# Reading a minibinder's interface with cytochrome c

The target is cytochrome c from Paenibacillus contaminans, a member of a family of heme-bearing electron carriers. The binder is a helical miniprotein of 72 residues.

Target sequence: MLTGIAALLFFTACGQGTNAAGDHGTASAEAARAEALYKKQCLSCHGANLEGKVGPDLRKVGSKLDEEQIAAILRDGAKGMPAFSKMLNDEEIEALARWLSRNN

Starting binder: SEAARERALEFMPEIWRFVQERGPNVAEEIYELLRRNVEDPREIVELLELIREMWPGLDREEFDRVIRRVEQ

Structure prediction before any mutation:
Amino acid sequence: MLTGIAALLFFTACGQGTNAAGDHGTASAEAARAEALYKKQCLSCHGANLEGKVGPDLRKVGSKLDEEQIAAILRDGAKGMPAFSKMLNDEEIEALARWLSRNN
Amino acid sequence: SEAARERALEFMPEIWRFVQERGPNVAEEIYELLRRNVEDPREIVELLELIREMWPGLDREEFDRVIRRVEQ
């Protein structure tokens, strides 16, 4: 009887790995969240491409300020920019600051 | 409240522009902006209070005068 079909062996390795939920792109997931926050919170003042509008151009902000300096500005505000410490939690602020700091 | 925060975001570019042009004494301009866009006086007061907290460099006494006027 034809019960020993070798085809069953080929399915054991096909994408059934023990992959845990969604942690492979931790830096990528953080960057995606930061981009979404930027679009919701920052874009109206700084532009869709960070080119600036009422707020300054951010395309080289990582060359002028480090991540911690950017996070402090996000928390406390500056020169007409509102303080975000009451609207965003620390993790969100840090994600934004890191994402912004890569623009140099 | 979260709804008030979302509404305040809508006004952020205009508020930034007021501050750039006139400095910290812009509560009247902000009130006029809100009055044109928000019908409920209680929501206007909530937004004024939130904006005062979001921009700590604004003139607090001016904001308090405007808020009291709206509450009447």

The target's site combines a helical stretch, including Lys40, Gln41 and Ser44 to His46, with loop segments at Val54 to Pro56 and Lys79 to Met87. The binder meets it with helix 1, the end of helix 3 and the loop that follows.

Every structure and every change in binding described here is computed, and none is measured. Each candidate carries one or more swaps in the binder and is compared with its parent, the best design so far.

## 1. Q20D+L33Y+R69K

Binder Gln20, in helix 1, grazes target Val54, while Leu33 in helix 2 and Arg69 in helix 4 make no steady target contact. What these swaps produce is much weaker predicted binding, so the parent stays. The candidate has no reliable placement on the target, and no single swap can be blamed.

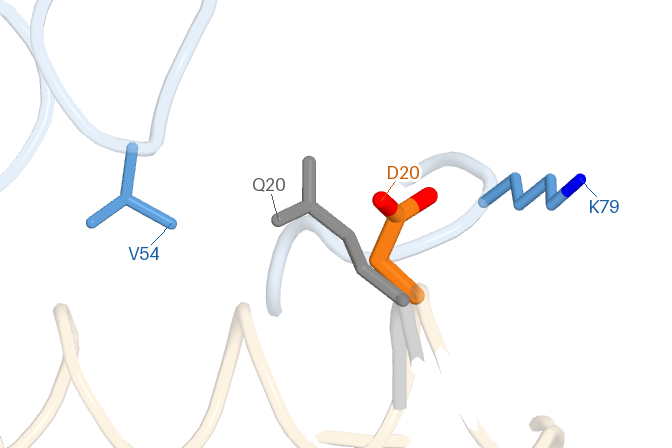
Q20D near target Val54 and Lys79, with the old side chain gray, the new one orange and target residues blue. In every panel, a dashed line is a polar contact in that particular model; the description keeps to bonds found in a majority of the models.

## 2. L9Q

Binder Leu9, in helix 1, packs against target Gln41 and Met87. After L9Q, the binder is predicted to hold on far more loosely than the parent does, and the swap is dropped. No trustworthy pose emerges. Glutamine is similar in size but polar, which suggests that this spot needs a hydrophobic side chain.

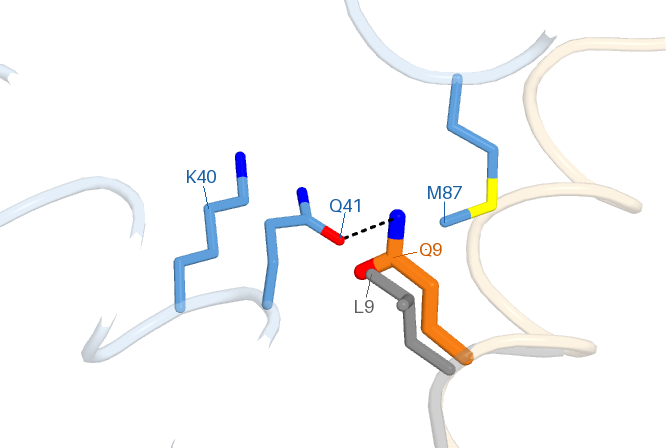
L9Q with target Lys40, Gln41 and Met87.

## 3. A4V

Binder Ala4, near the start of helix 1, has no lasting contact with the target. I'd call A4V a winner for predicted binding, and it joins the parent. Val4 also stays off the target, but binder Leu50 now packs against target Met87. The benefit is probably indirect, perhaps a small adjustment in how the helices sit.

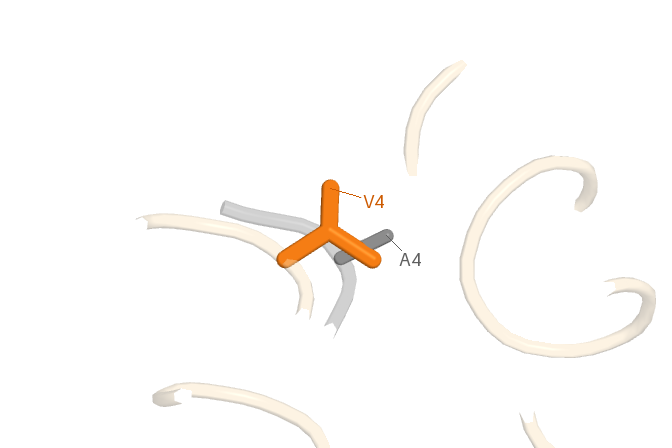
A4V, with no target residue close enough to draw.

## 4. L9E+Q20V

In this parent, binder Leu9 rests on target Lys40, Gln41 and Met87, and binder Gln20 brushes Val54. What the pair produces is far weaker modelled binding, and it is discarded. The pose is uncertain. Glutamate might seem a good partner for Lys40, but the result echoes L9Q, so losing the hydrophobic leucine is a likely cause. Q20V may contribute too.

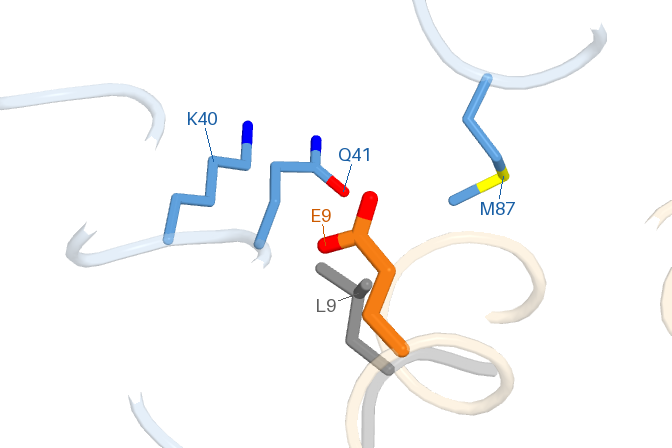
L9E, laid onto the earlier design's pose, with target Lys40, Gln41 and Met87.

## 5. P13A+Q20E

Binder Pro13, in the middle of helix 1, lies against target Ser44 and Cys45, while Gln20 still grazes Val54. After these swaps, the binder is expected to grip more tightly than the parent does, and both are kept.

Ala13 packs on target Ser44, and Glu20 lightly touches Lys79 and Gly80. Alanine restores a backbone NH and may steady the helix, while glutamate brings a negative charge near a lysine. Either could explain the gain.

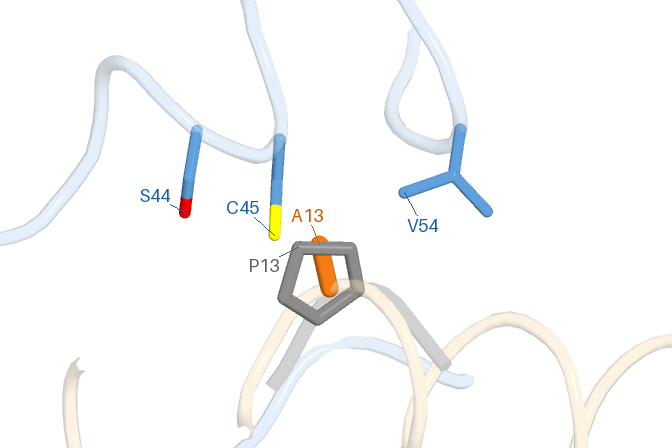
P13A with target Ser44, Cys45 and Val54.

## 6. A13D+R17K

Binder Ala13 sits against target Ser44, and Arg17, one helical turn along, against Val54. I'd call this pair a heavy loser for predicted binding, so the parent stands. The model finds no convincing pose. R17K preserves charge, making aspartate in a close-packed spot the likelier culprit, though neither is tested alone.

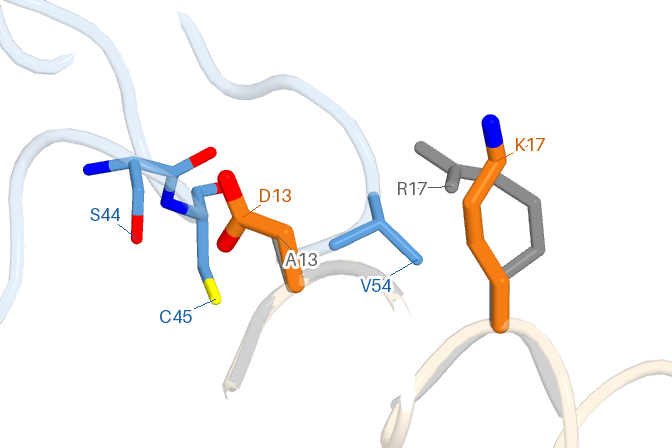
A13D+R17K, laid onto the earlier design's pose, with target Ser44, Cys45 and Val54.

## 7. A8I+D64N

Neither binder Ala8, in helix 1, nor Asp64, in helix 4, touches the target consistently. What the two swaps produce is tighter predicted binding, and this candidate becomes the parent. Ile8 reaches target Met87, while Asn64 remains out of contact. Added hydrophobic packing against methionine is a plausible reason, although D64N may share the credit.

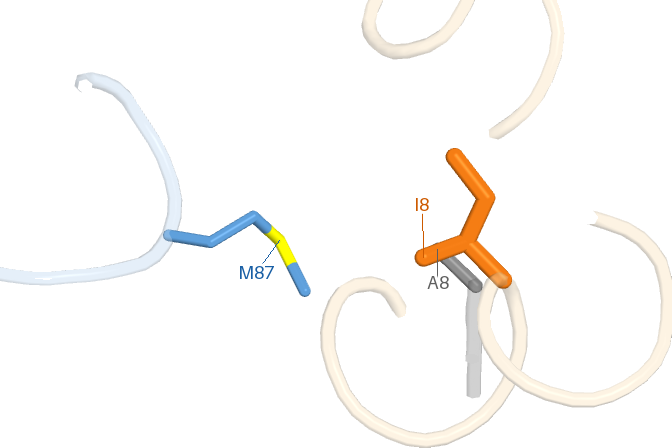
A8I with target Met87.

## 8. M54S+W55P

Binder Met54, ending helix 3, packs on target Pro82 and Met87 and forms a backbone-to-backbone hydrogen bond with Ala83. Binder Trp55, in the next loop, covers target Gly80 and Pro82 and hydrogen-bonds to the Gly80 backbone.

After these swaps, the modelled hold is much looser than the parent's, and they are rejected. No dependable pose remains. Both large nonpolar side chains are gone, and proline may also distort the backbone that pairs with the target loop.

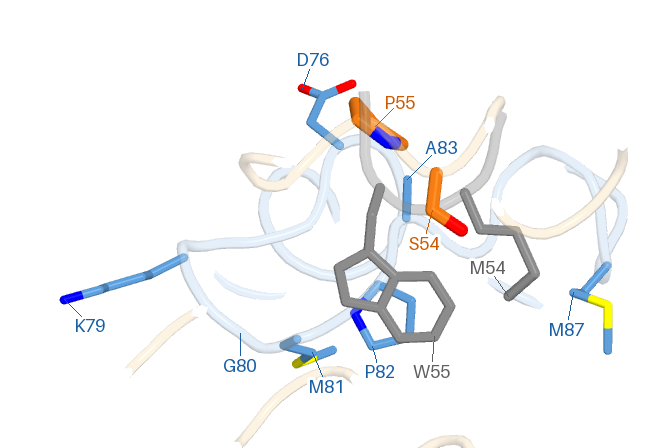
M54S+W55P, laid onto the earlier design's pose, with target Asp76, Lys79 to Ala83, and Met87.

## 9. A13Y

Binder Ala13 now only skims target Ser44, Cys45 and Val54. I'd call A13Y a loser for predicted binding, by a wide margin, so alanine stays.

Tyr13 packs on target Val54. Binder Trp16 gains a hydrogen bond to the target's Gly80 backbone but loses its packing on Cys45, His46 and Gly55. The bulky ring apparently pushes the neighboring tryptophan out of its seat, so a new contact can cost more than it brings.

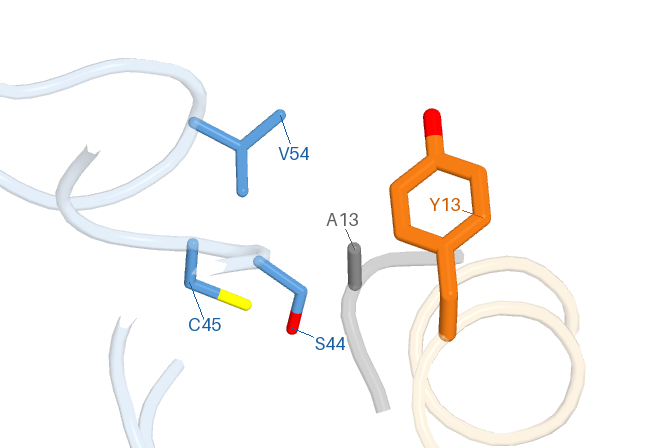
A13Y with target Ser44, Cys45 and Val54.

## 10. R5Y+R17D

In helix 1, binder Arg5 packs against target Met87, and Arg17 just reaches Val54. What this pair produces is much weaker computed binding, and it is set aside.

Tyr5 keeps the Met87 contact and hydrogen-bonds to the target's Lys86 backbone. Asp17 packs on target Val54, and binder Val19 picks up Lys79. These contacts do not explain the loss.

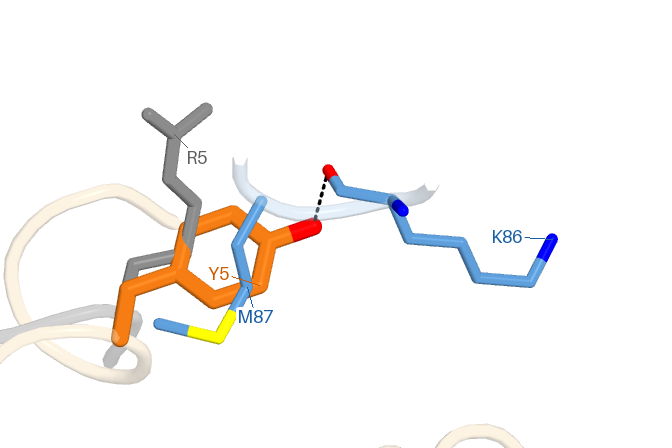
R5Y with target Lys86 and Met87.

## 11. W16H+V19I

Binder Trp16, in helix 1, nestles among target Cys45, His46, Val54, Gly55, Pro56, Gly80 and Met81. Binder Val19 rests on Gly80. After the swaps, the binder is predicted to cling far more loosely than the parent does, and neither is kept. Its position on the target is unresolved. The smaller, more polar histidine probably cannot fill the tryptophan's space, though Ile19 could also crowd the loop.

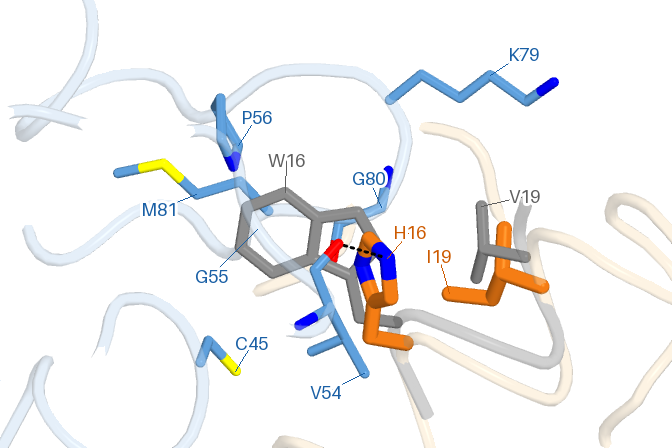
W16H+V19I with target Cys45, Val54, Gly55, Pro56 and Lys79 to Met81.

## 12. R17H+E53A

Binder Arg17 grazes target Val54. Binder Glu53, in helix 3, began in a salt bridge with target Lys86 but now hardly meets it. I'd call the pair neutral for predicted binding, and the parent is retained. His17 still grazes Val54, and Ala53 packs on Lys86. Neither original charge appears essential, unless opposing effects cancel.

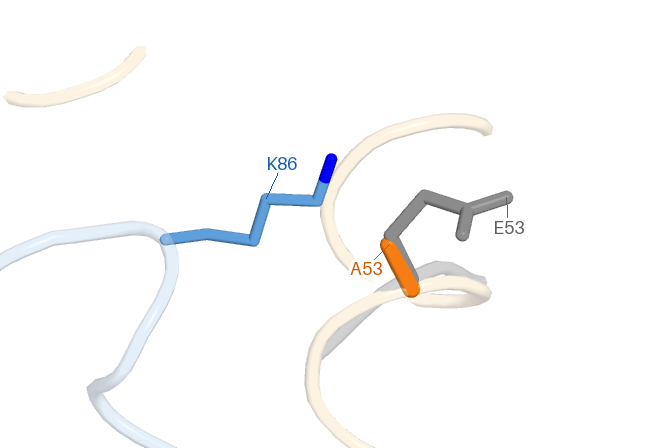
E53A with target Lys86.

## 13. L9F

Binder Leu9 lies against target Lys40, Gln41 and Met87. What L9F produces is far weaker predicted binding, so leucine remains.

Phe9 touches the same residues, and binder Met12 gains target Pro82, but binder Ile8 loses Met87. Hydrophobicity alone is apparently not enough. Read alongside the glutamine and glutamate candidates, this suggests that the spot also selects for leucine's size and shape.

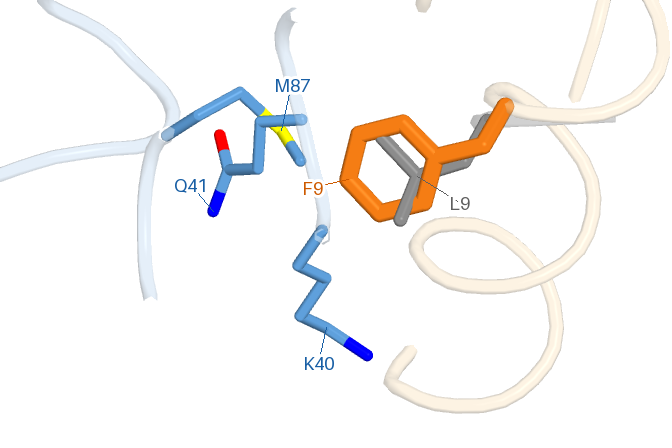
L9F with target Lys40, Gln41 and Met87.

## 14. F18L+V26G+F63I

Binder Phe18, Val26 and Phe63, in helices 1, 2 and 4 respectively, have no steady target contacts. After these swaps, the binder is expected to hold on more tightly than the parent does, and all are carried forward.

The new residues stay off the target too, but binder Met12 gains packing on target Pro82. Smaller side chains may let the helices settle differently, though the contribution of each swap is unknown.

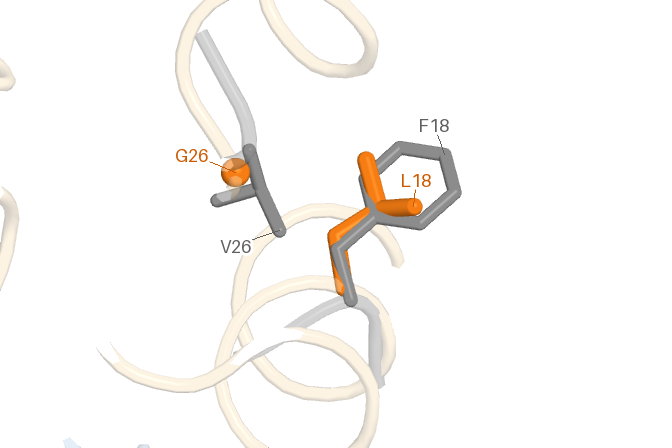
F18L+V26G, with no target residue close enough to draw.

## 15. A13T+W55I

Binder Ala13 lightly meets target Ser44, Cys45 and Val54, while Trp55 packs on Gly80 and Pro82 and hydrogen-bonds to the Gly80 backbone. I'd call this combination a major loser for modelled binding, and it goes no further. No pose can be trusted. Isoleucine lacks tryptophan's flat ring and side-chain hydrogen-bond donor, and branched threonine may crowd position 13. Either could be responsible.

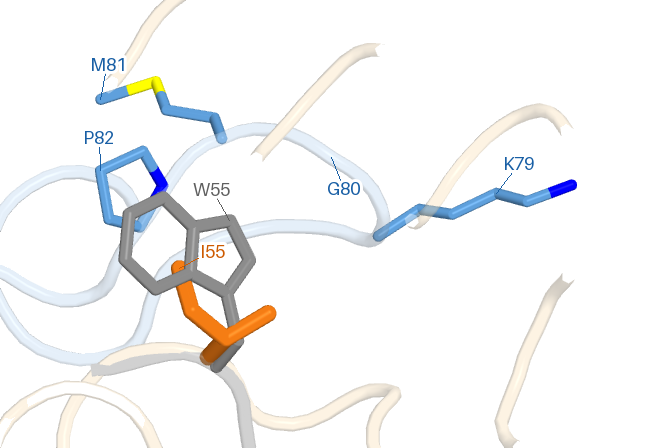
W55I, laid onto the earlier design's pose, with target Lys79 to Pro82.

## 16. W16T

Binder Trp16 bridges target Cys45 and His46, the Val54 to Pro56 loop, and Gly80 and Met81. What W16T produces is much weaker predicted binding, and the parent stays.

Thr16 reaches only target Val54 and Gly80. Binder Ala13 gains target Ser44, but binder Arg17 loses Val54 and Trp55 loses its packing on Gly80. This lone swap suggests that the large ring both fills the site and positions the surrounding contacts.

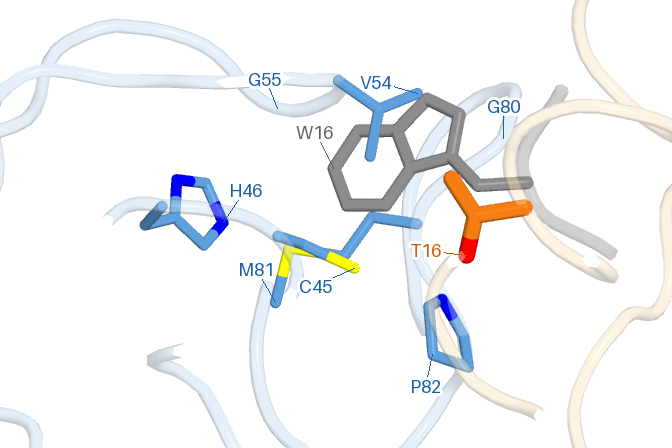
W16T with target Cys45, His46, Val54, Gly55 and Gly80 to Pro82.

## 17. W16L+R22K

Binder Trp16 occupies that same hollow, while Arg22, later in helix 1, makes no regular target contact. After these swaps, the predicted grip is far looser than the parent's, and both are dropped.

Leu16 merely brushes target Cys45, Gly80 and Pro82, and Lys22 stays clear. Binder Leu50 gains target Met87, but binder Met12, Arg17 and Val19 lose Pro82, Val54 and Gly80, respectively. Like histidine and threonine, leucine is probably too small to replace the tryptophan.

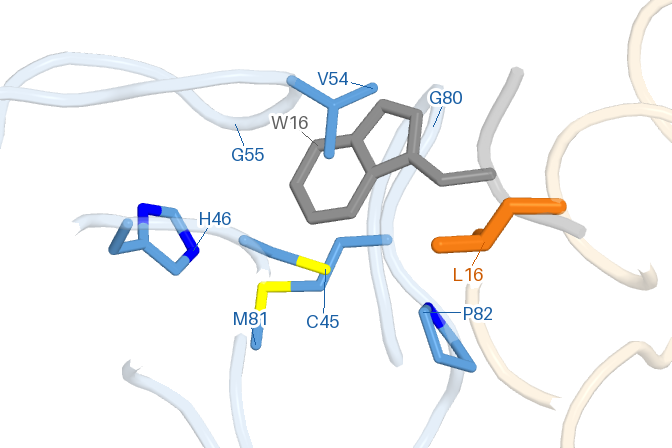
W16L with target Cys45, His46, Val54, Gly55 and Gly80 to Pro82.

## 18. E6R+E53R

Binder Glu6, in helix 1, forms a salt bridge with target Lys40, and Glu53 packs against Lys86. I'd call the double charge reversal a loser for predicted binding, and the parent is kept.

Arg6 has no steady target contact, while Arg53 still packs on Lys86. Since position 53 tolerated alanine alongside R17H, the broken Lys40 bridge is a likely cause, though Arg53 may also be repelled by its lysine neighbor.

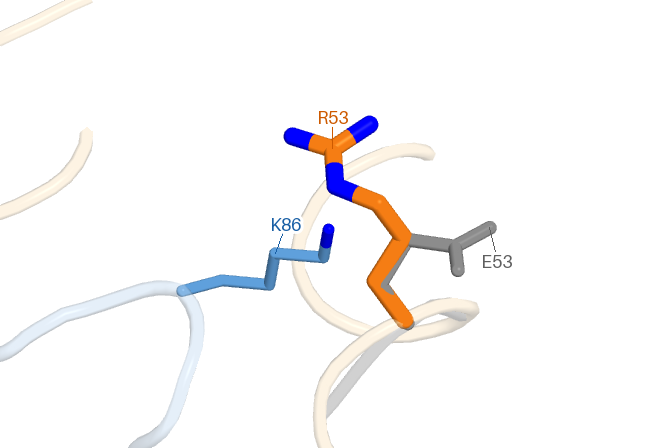
E53R with target Lys86.

## What this target wants

The best design is candidate 14, which carries A4V+A8I+P13A+F18L+Q20E+V26G+F63I+D64N. It has a confidently modelled interface and is predicted to bind far better than the start.

Final binder: SEAVRERILEFMAEIWRLVEERGPNGAEEIYELLRRNVEDPREIVELLELIREMWPGLDREEINRVIRRVEQ

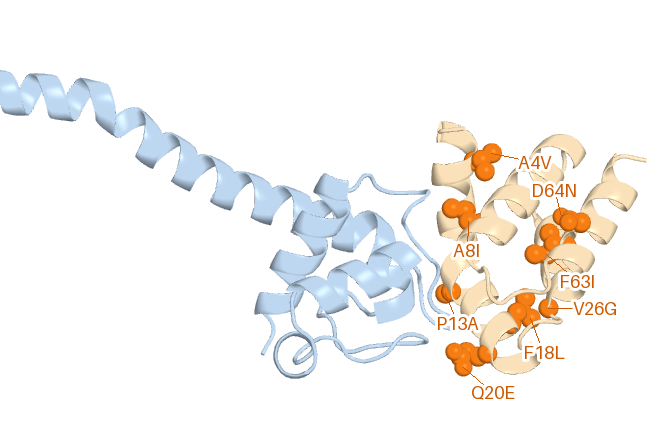
The final complex, with the target pale blue, the binder pale orange and side chains that differ from the start as orange spheres.

The predictions favor a large aromatic anchor at binder position 16, where tryptophan spans target Cys45, His46 and the nearby loops. They favor leucine at binder position 9, against target Lys40 and Gln41, and a small residue such as alanine at 13.

Along the target's Gly80 to Met87 loop, they favor nonpolar packing from binder Ile8, Met12, Val19, Met54 and Trp55, with the last two also hydrogen-bonding to the target backbone. Binder Arg5 packs on Met87 as well. Acidic residues at binder positions 6 and 20 seem to suit target Lys40 and Lys79, although these assignments, like those at 8, 54 and 55, rest on combined swaps. Swaps away from the interface can also improve the predicted fit.

The changes to avoid, by these predictions, are shrinking Trp16, putting a polar residue or a phenyl ring at 9, adding bulk at 13, stripping the Met54 and Trp55 pair, and turning the glutamates that face target Lys40 and Lys86 into arginines.